# Nanobody substitutions at the surface of a bacterial thioredoxin

A tryptophan in a surface loop was the most distinctive residue of the site on the target, a thioredoxin from Gammaproteobacteria. The binder was a nanobody (VHH). No experiment stands behind the structures or binding outcomes described here; all are predictions.

Target sequence: MRYRKMHELFICNENNFHQIERTKGLAVVRFFASWCPPCRDSEALFNEFAEQLEHSVIVGSVNIDQSPVLTTRYEIWGLPSVLMFKDGQLIKRIVGGNRQNITITH

Starting nanobody sequence: QLQLVESGGGLVQPGGSLRLSCEASGFISSDNDMAWYRQAPGKQRELVAFIIGDGVIGYADSVKGRFTISRDNAKNTVYLQMNSLRPEDTAIYYCAKKVIDSSGNSTTYWGKGTPVTVSS

The predicted pose of the binder on its target:
């Protein structure tokens, strides 16, 4: 039986998001809401994508109902949204739960 | 086909008010995520306000406290109430709608825009 270690999900909010903005290297952050059907339908796909990332990549999530400042700052008005950061800079935005969109590499 | 039609733009003096409307017609999704953008001459298009889901709203810092976004789901219409207008609010205002289909594909639809001029 093969053991597989999952990425620890960093639960982001307005008090700790600076850690993403200060990260050297890659971070991948998913914005979602519990009332969002595409968010629920795509959660497993996102988790599969995240498992393919090197363990040095930070994987986080933001619940937009609890983080309105982050939601506005990053212009999140389509859900789910996956934002990719490199060295604290936003480099890619993926809106929706499409498998092809989620698996897009650099 | 989904169509977005903005209305309510025009010429107004500084300190004045305008109310923009954006009506969606054609294919109507239960997803009511809509936004207002604007583009001034020589500048990039910028987000002004959005309303998504069960009424989650965001505003650009430059319009907070002066602009109010609202929605009438029965009419498939979103509004932008613009108060205390300034010359720097002069732009073409566009509404936008995101539609996410059953496969999770996201498409953004844009209106043709409605011009707003704030001038003394």
């Amino acid at each position: 039986m093969r053991y597989r270690k999952m990425h620890e999900l960093f639960i982001c909010n307005e008090n700790n998001f600076h850690q993403i903005e200060r990260t050297k290297g890659l971070a991948v952050v998913r914005f979602f809401a519990s009332w969002c059907p595409p968010c629920r339908d795509s959660e497993a796909l996102f988790n599969e994508f995240a498992e393919q990332l090197e363990h040095s990549v930070i994987v986080g999530s933001v619940n937009i109902d609890q983080s309105p400042v982050l939601t506005t700052r990053y212009e999140i008005w389509g859900l789910p949204s996956v934002l990719m950061f490199k060295d604290g800079q936003l480099i890619k935005r993926i809106v929706g739960g499409n498998r092809q969109n989620i698996t897009i590499t650099h | 086909q989904l169509q977005l039609v903005e209305s309510g733009g025009g010429l107004v003096q500084p300190g004045g008010s305008l109310r923009l409307s954006c009506e969606a017609s054609g294919f109507i999704s239960s997803d009511n995520d809509m936004a207002w953008y604007r583009q001034a001459p020589g500048k990039q298009r910028e987000l002004v306000a959005f309303i998504i889901g069960d009424g989650v709203i965001g505003y650009a810092d430059s319009v907070k406290g002066r602009f109010t976004i609202s929605r009438d789901n029965a009419k498939n219409t979103v509004y932008l109430q613009m108060n205390s207008l300034r010359p720097e609010d002069t732009a073409i205002y566009y509404c936008a709608k995101k539609v996410i289909d059953s496969s999770g594909n996201s498409t953004t639809y844009w209106g043709k825009g409605t011009p707003v001029t704030v001038s003394s």

Numbering runs sequentially along each chain and follows no antibody scheme. At the start, that tryptophan, target W77, lay against binder A35, Y37, F50, I52, A96 and K98, while CDR3 reached along target V95 to N98. Each step made substitutions in the incumbent, the best nanobody up to that point.

## 1. K98Y and N105H

K98Y with N105H was a probable severe impairment of predicted binding, and the starting design stayed. In CDR3, K98 had rested against target W77 and G78, and N105 had hydrogen-bonded to target N98. The variant could not be placed reliably. Rigid rings may have suited these positions poorly, but the effects were not separable.

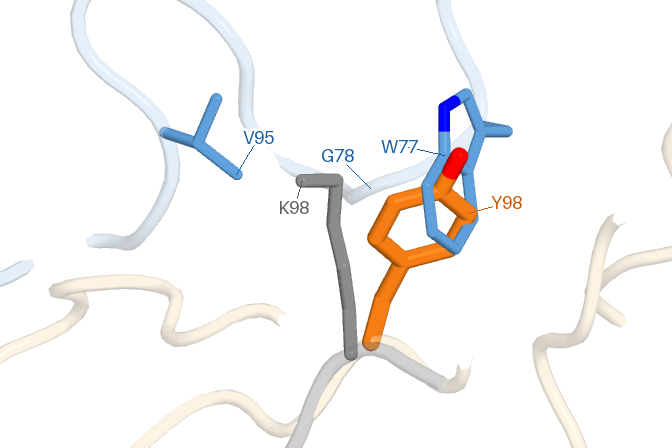
K98Y laid onto the earlier pose, with the old side chain gray, the new one orange and target W77, G78 and V95 blue. These views use one predicted model apiece and draw its polar contacts as dashes; only those that persist from model to model count as bonds in the text.

## 2. V56T

Incorporating V56T was predicted to reduce affinity sharply, and it was dropped. V56 in CDR2 had lain against target W35; with threonine, no dependable binding mode emerged. Threonine keeps valine's shape but exchanges a methyl for a hydroxyl, which suggested that this contact needed a nonpolar surface.

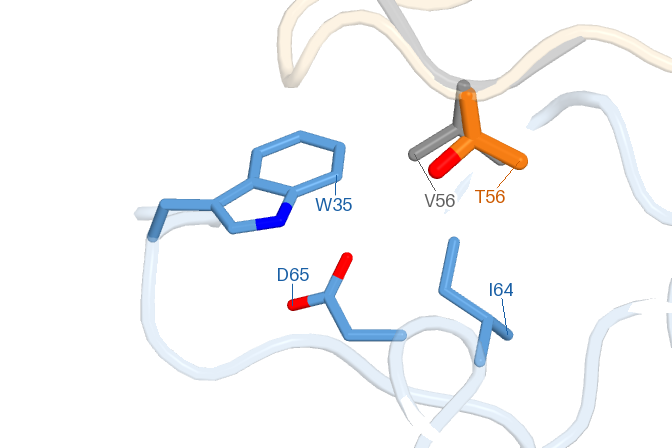
V56T overlaid on the earlier pose beside target W35, I64 and D65.

## 3. D31F and D33S

D31F with D33S probably improved binding in the model, and the pair entered the incumbent. In CDR1, D31 had lacked a steady partner, whereas F31 covered target W35, C36, P37 and P38, a largely nonpolar patch suited to an aromatic ring. D33 had only grazed target W77, while the smaller, neutral S33 sat against it and hydrogen-bonded to its backbone. This step alone could not apportion the gain.

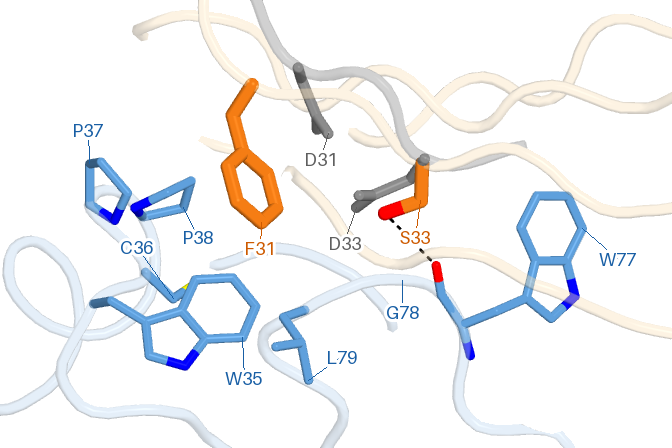
D31F and D33S with target W35 to P38 and W77 to L79.

## 4. A35R

For A35R, the prediction was a large impairment, and alanine was retained. Binder A35, in CDR1, had set its methyl group against target W77. The variant had no credible placement, perhaps because a long, charged side chain could not fit beside the indole ring.

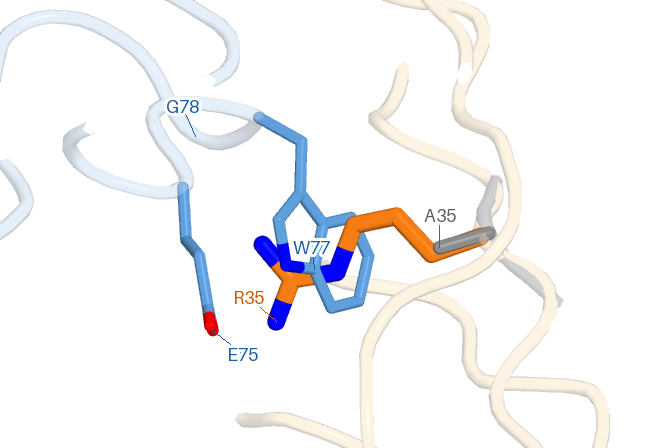
A35R superposed on the earlier pose near target E75, W77 and G78.

## 5. I52F and V56T

Incorporating I52F and V56T greatly reduced predicted affinity, and the incumbent stood. In CDR2, I52 had contacted target W35, W77 and L79, and V56 had contacted target W35 and I64. No trustworthy complex was obtained. Because V56T had already been damaging alone, the result said little about phenylalanine.

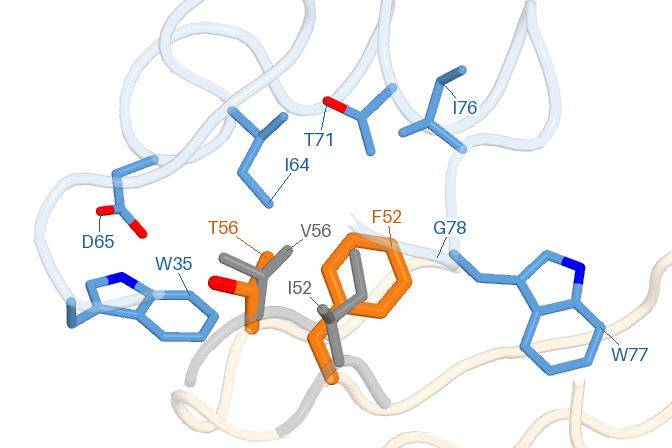
I52F and V56T laid onto the earlier pose near target W35, I64, I76 and W77.

## 6. I100W and G104D

I100W with G104D probably impaired modelled binding severely, and neither was kept. In CDR3, I100 had touched target P38 and G96, and G104 had formed a backbone-to-backbone hydrogen bond with target G97. The variant's position was unresolved. Tryptophan's bulk or the loss of glycine's flexibility could have disturbed this close approach.

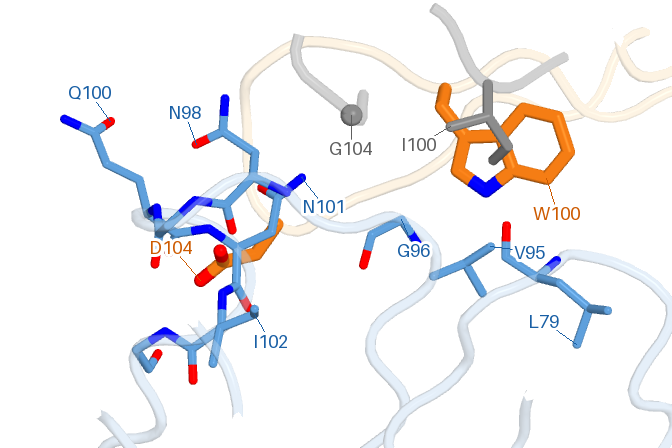
I100W and G104D overlaid on the earlier pose near target L79, V95, G96 and N98.

## 7. K98H and N105S

K98H with N105S amounted to a large predicted impairment and was discarded. Binder K98 had lain along target W77 and G78, and binder N105 had hydrogen-bonded to target N98. Both replacements were shorter and may have failed to reach those partners, although no reliable structure was available to show it.

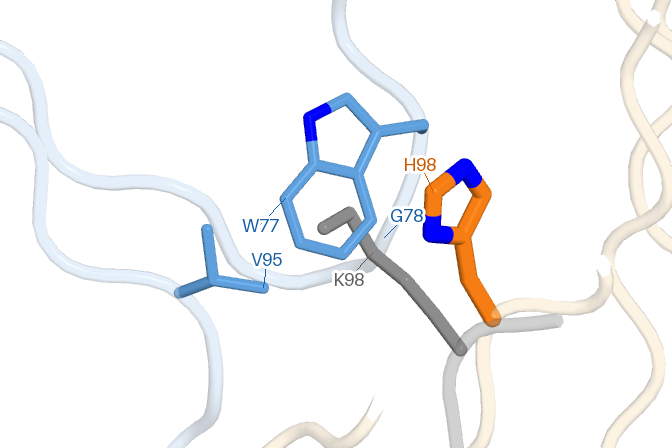
K98H beside target W77, G78 and V95.

## 8. A35V and V56R

Incorporating A35V and V56R was expected to reduce affinity steeply, leaving the incumbent unchanged. Binder A35 had met target W77, and binder V56 had met target W35 and I64. The variant found no convincing orientation. Crowding by valine and a new charge on a hydrophobic patch were both plausible causes.

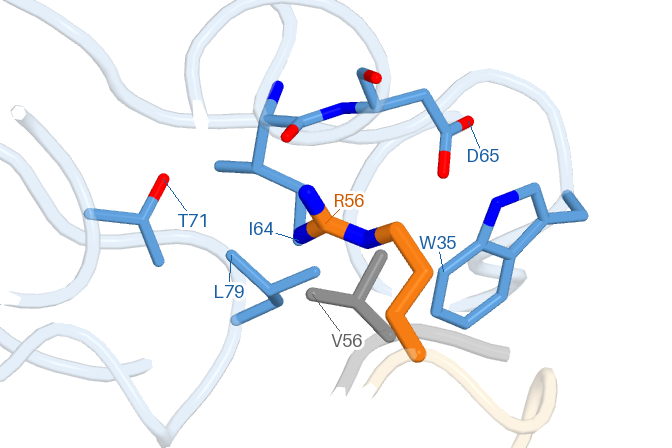
V56R superposed on the earlier pose near target W35, I64 and D65.

## 9. A35I and G104Y

A35I with G104Y probably caused a major loss of computed binding, and both were dropped. They enlarged small binder residues that had sat directly against target W77 and the backbone of target G97, respectively. The new contacts could not be established. Every enlargement of A35 had accompanied a large loss, suggesting tight space, though only arginine was tested alone.

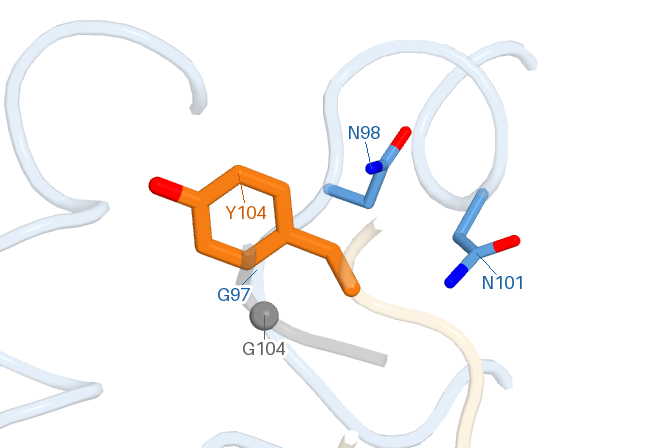
G104Y laid onto the earlier pose beside target G97, N98 and N101.

## 10. F31T

F31T was a probable wash for predicted binding, so F31 stayed. The ring had spanned target W35 to P38, whereas threonine merely brushed P38. Giving up that coverage at little cost implied that it contributed less than its extent suggested.

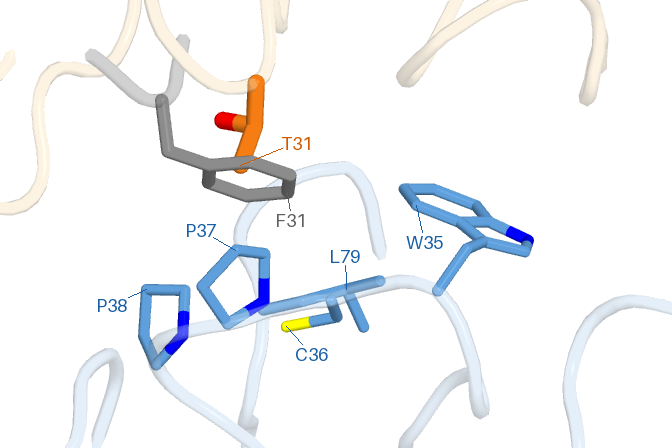
F31T with target W35, C36, P37, P38 and L79.

## 11. G58M

Incorporating G58M was computed to weaken affinity greatly, and glycine remained. G58 in CDR2 had only skimmed target T72, yet the methionine variant could not be positioned with confidence. So faint a contact did not explain the loss; a lack of room or a need for glycine's backbone freedom might.

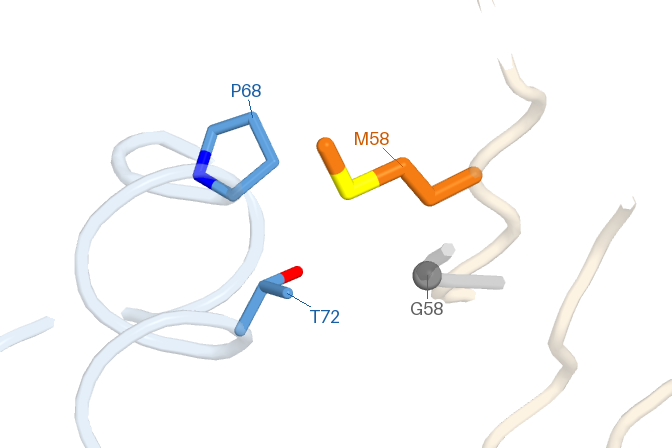
G58M near target P68 and T72.

## 12. F31Y and I52P

F31Y with I52P probably impaired binding heavily in the model, and the pair was rejected. Binder F31 had covered target W35 to P38, and binder I52 had bridged target W35, W77 and L79. No dependable complex emerged. Proline may have distorted CDR2 and removed hydrophobic packing, but an effect of tyrosine was not excluded.

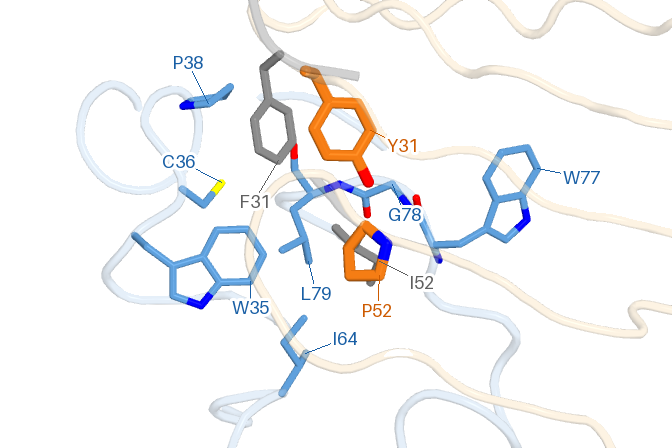
I52P and F31Y overlaid on the earlier pose near target W35, P38, W77 and L79.

## 13. F50Y and Y59T

For F50Y with Y59T, the predicted result was a severe impairment, and the incumbent held. In CDR2, F50 had pressed against target T71, T72 and W77, while Y59 had scarcely reached T72. The variant's placement was uncertain. Burying a new hydroxyl at position 50 could have been costly, as could losing a ring that supported the nanobody at position 59.

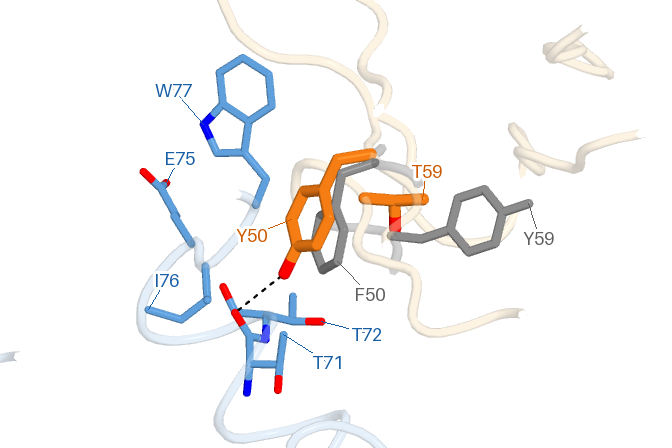
F50Y and Y59T with target T71, T72, E75, I76 and W77.

## 14. F31D

Incorporating F31D was predicted to leave affinity about the same, and F31 was retained. The restored aspartate gave up the contacts with target W35 to P38. Binder S33 also lost its hydrogen bond and packing with target W77, and binder I52 parted from target W35. This variant differed from the start only by D33S, pointing to serine as the main source of the gain in step 3, though the contacts did not explain why.

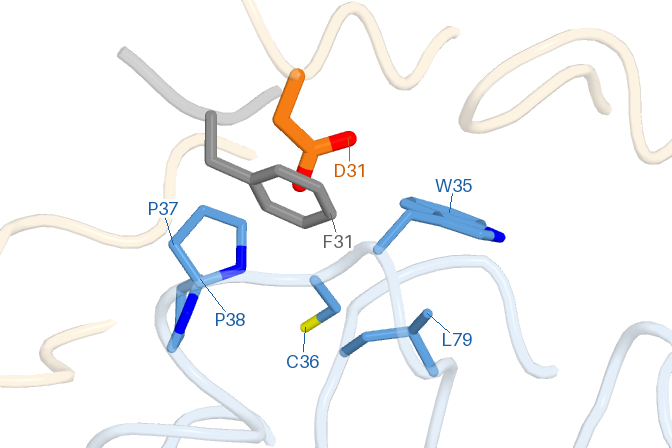
F31D beside target W35 to P38 and L79.

## 15. G53Y and K98Q

G53Y with K98Q probably impaired modelled binding, and neither was carried forward. G53 in CDR2 had grazed target W35, and tyrosine found no steady partner. Binder Q98 kept lysine's contact with target W77 and hydrogen-bonded to the backbone of target G78. The decline despite that bond might have reflected the lost positive charge or a stiffer CDR2.

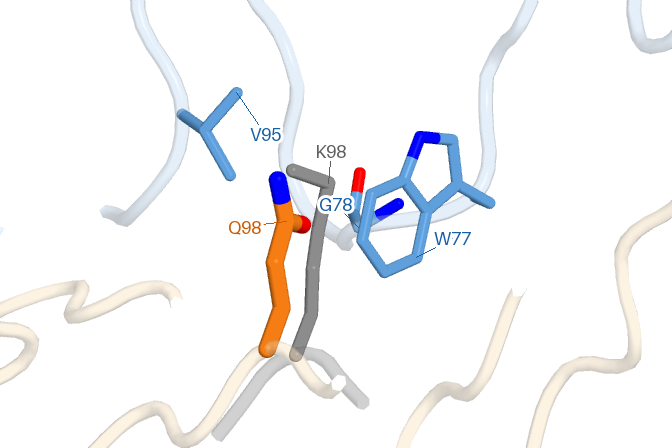
K98Q with target W77, G78 and V95.

## 16. K98H

K98H alone was a large predicted impairment, and lysine stayed. The incumbent's contacts with target W77 and G78 gave way to a complex that could not be modelled reliably. Histidine was thus sufficient to account for the loss in step 7. Alongside the tyrosine and glutamine variants, it suggested that a long, flexible chain fitted here better than a ring.

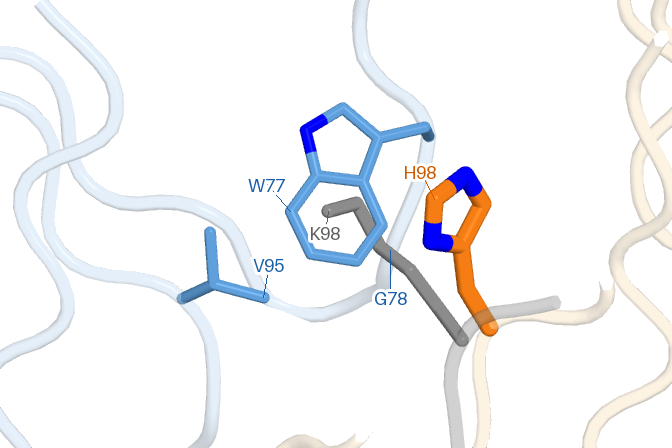
K98H near target W77, G78 and V95.

## 17. S33D and N105D

Incorporating S33D and N105D reduced predicted affinity, and both were discarded. Aspartate at binder position 33 lost serine's hydrogen bond to the backbone of target W77 and barely reached that residue. Binder D105 preserved the hydrogen bond to target N98 and added packing against it. The contacts therefore implicated S33D, although it was not isolated.

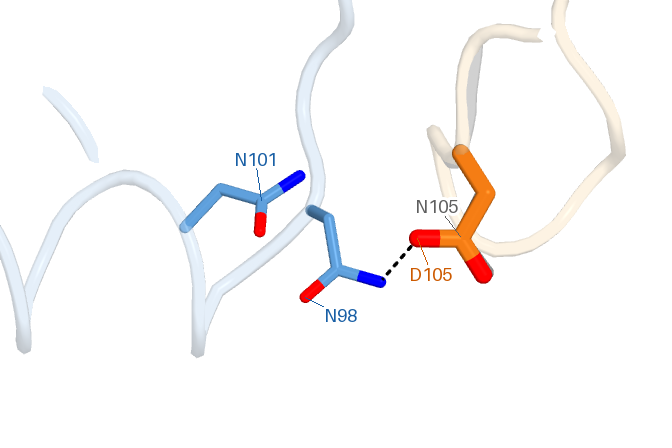
N105D beside target N98 and N101.

## 18. S29P

S29P probably improved computed binding and joined the incumbent. Neither serine nor proline at this CDR1 position touched the target steadily, so the contacts offered no explanation. Proline restricts the backbone and may have held the loop in a favorable shape.

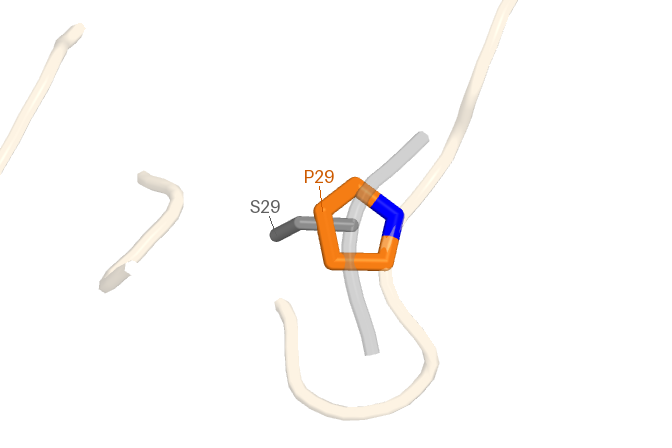
S29P, with no target residue close enough to be drawn.

## 19. I52F and D54P

I52F with D54P was a probable improvement in predicted binding, and both were adopted. In CDR2, F52 kept isoleucine's contacts with target W35, W77 and L79 and extended to target I64 and I76. P54 rested on target W35, where aspartate had made no steady contact. Elsewhere, binder Y37 gained a hydrogen bond to target E75, while binder F31 left target C36 and P38 and binder L47 left target W77. Fuller coverage of the hydrophobic surface was a plausible cause, but neither substitution could be credited alone.

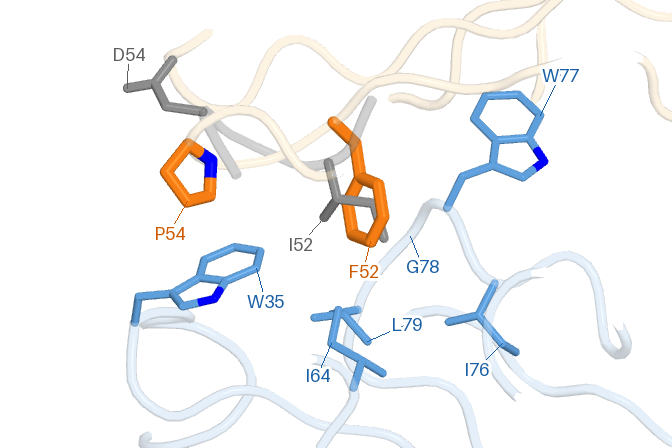
I52F and D54P with target W35, I64, I76, W77 and L79.

## The final design and what the target favored

The best design carried S29P, D31F, D33S, I52F and D54P. It was predicted to bind far better than the start, and its interface was modelled with moderate confidence.

Final nanobody sequence: QLQLVESGGGLVQPGGSLRLSCEASGFIPSFNSMAWYRQAPGKQRELVAFIFGPGVIGYADSVKGRFTISRDNAKNTVYLQMNSLRPEDTAIYYCAKKVIDSSGNSTTYWGKGTPVTVSS

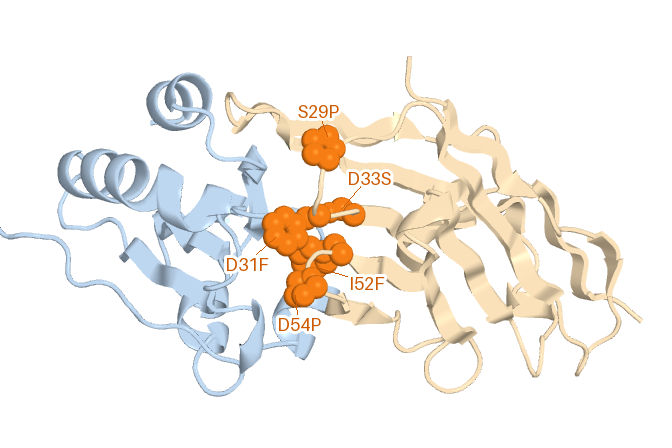
The whole final complex, with the target pale blue, the binder pale orange and side chains that differ from the start as orange spheres.

The predictions favored a binder that closely enclosed target W77. On the binder, this meant small residues at positions 33 and 35 (serine and alanine), aromatic rings at 37, 50 and 52, and a flexible lysine at 98. The neighboring surface around target W35 and I64 favored nonpolar partners, supplied by binder F52, P54 and V56. Along target G97 and N98, the best design retained backbone hydrogen bonds from binder G104 and a polar contact from binder N105. Proline helped at binder position 29 without steady contact, whereas position 31 accepted phenylalanine, threonine or aspartate about equally.

The clearest things to avoid, each tested alone, were arginine at binder position 35, a polar threonine at 56, methionine in place of G58 and histidine at 98. Aspartate at 33 was also predicted to be poorer than serine. Branched residues at 35, tyrosine at 50, proline at 52, tryptophan at 100 and replacements for G104 appeared only in unfavorable pairs, so the predictions argued against them less firmly.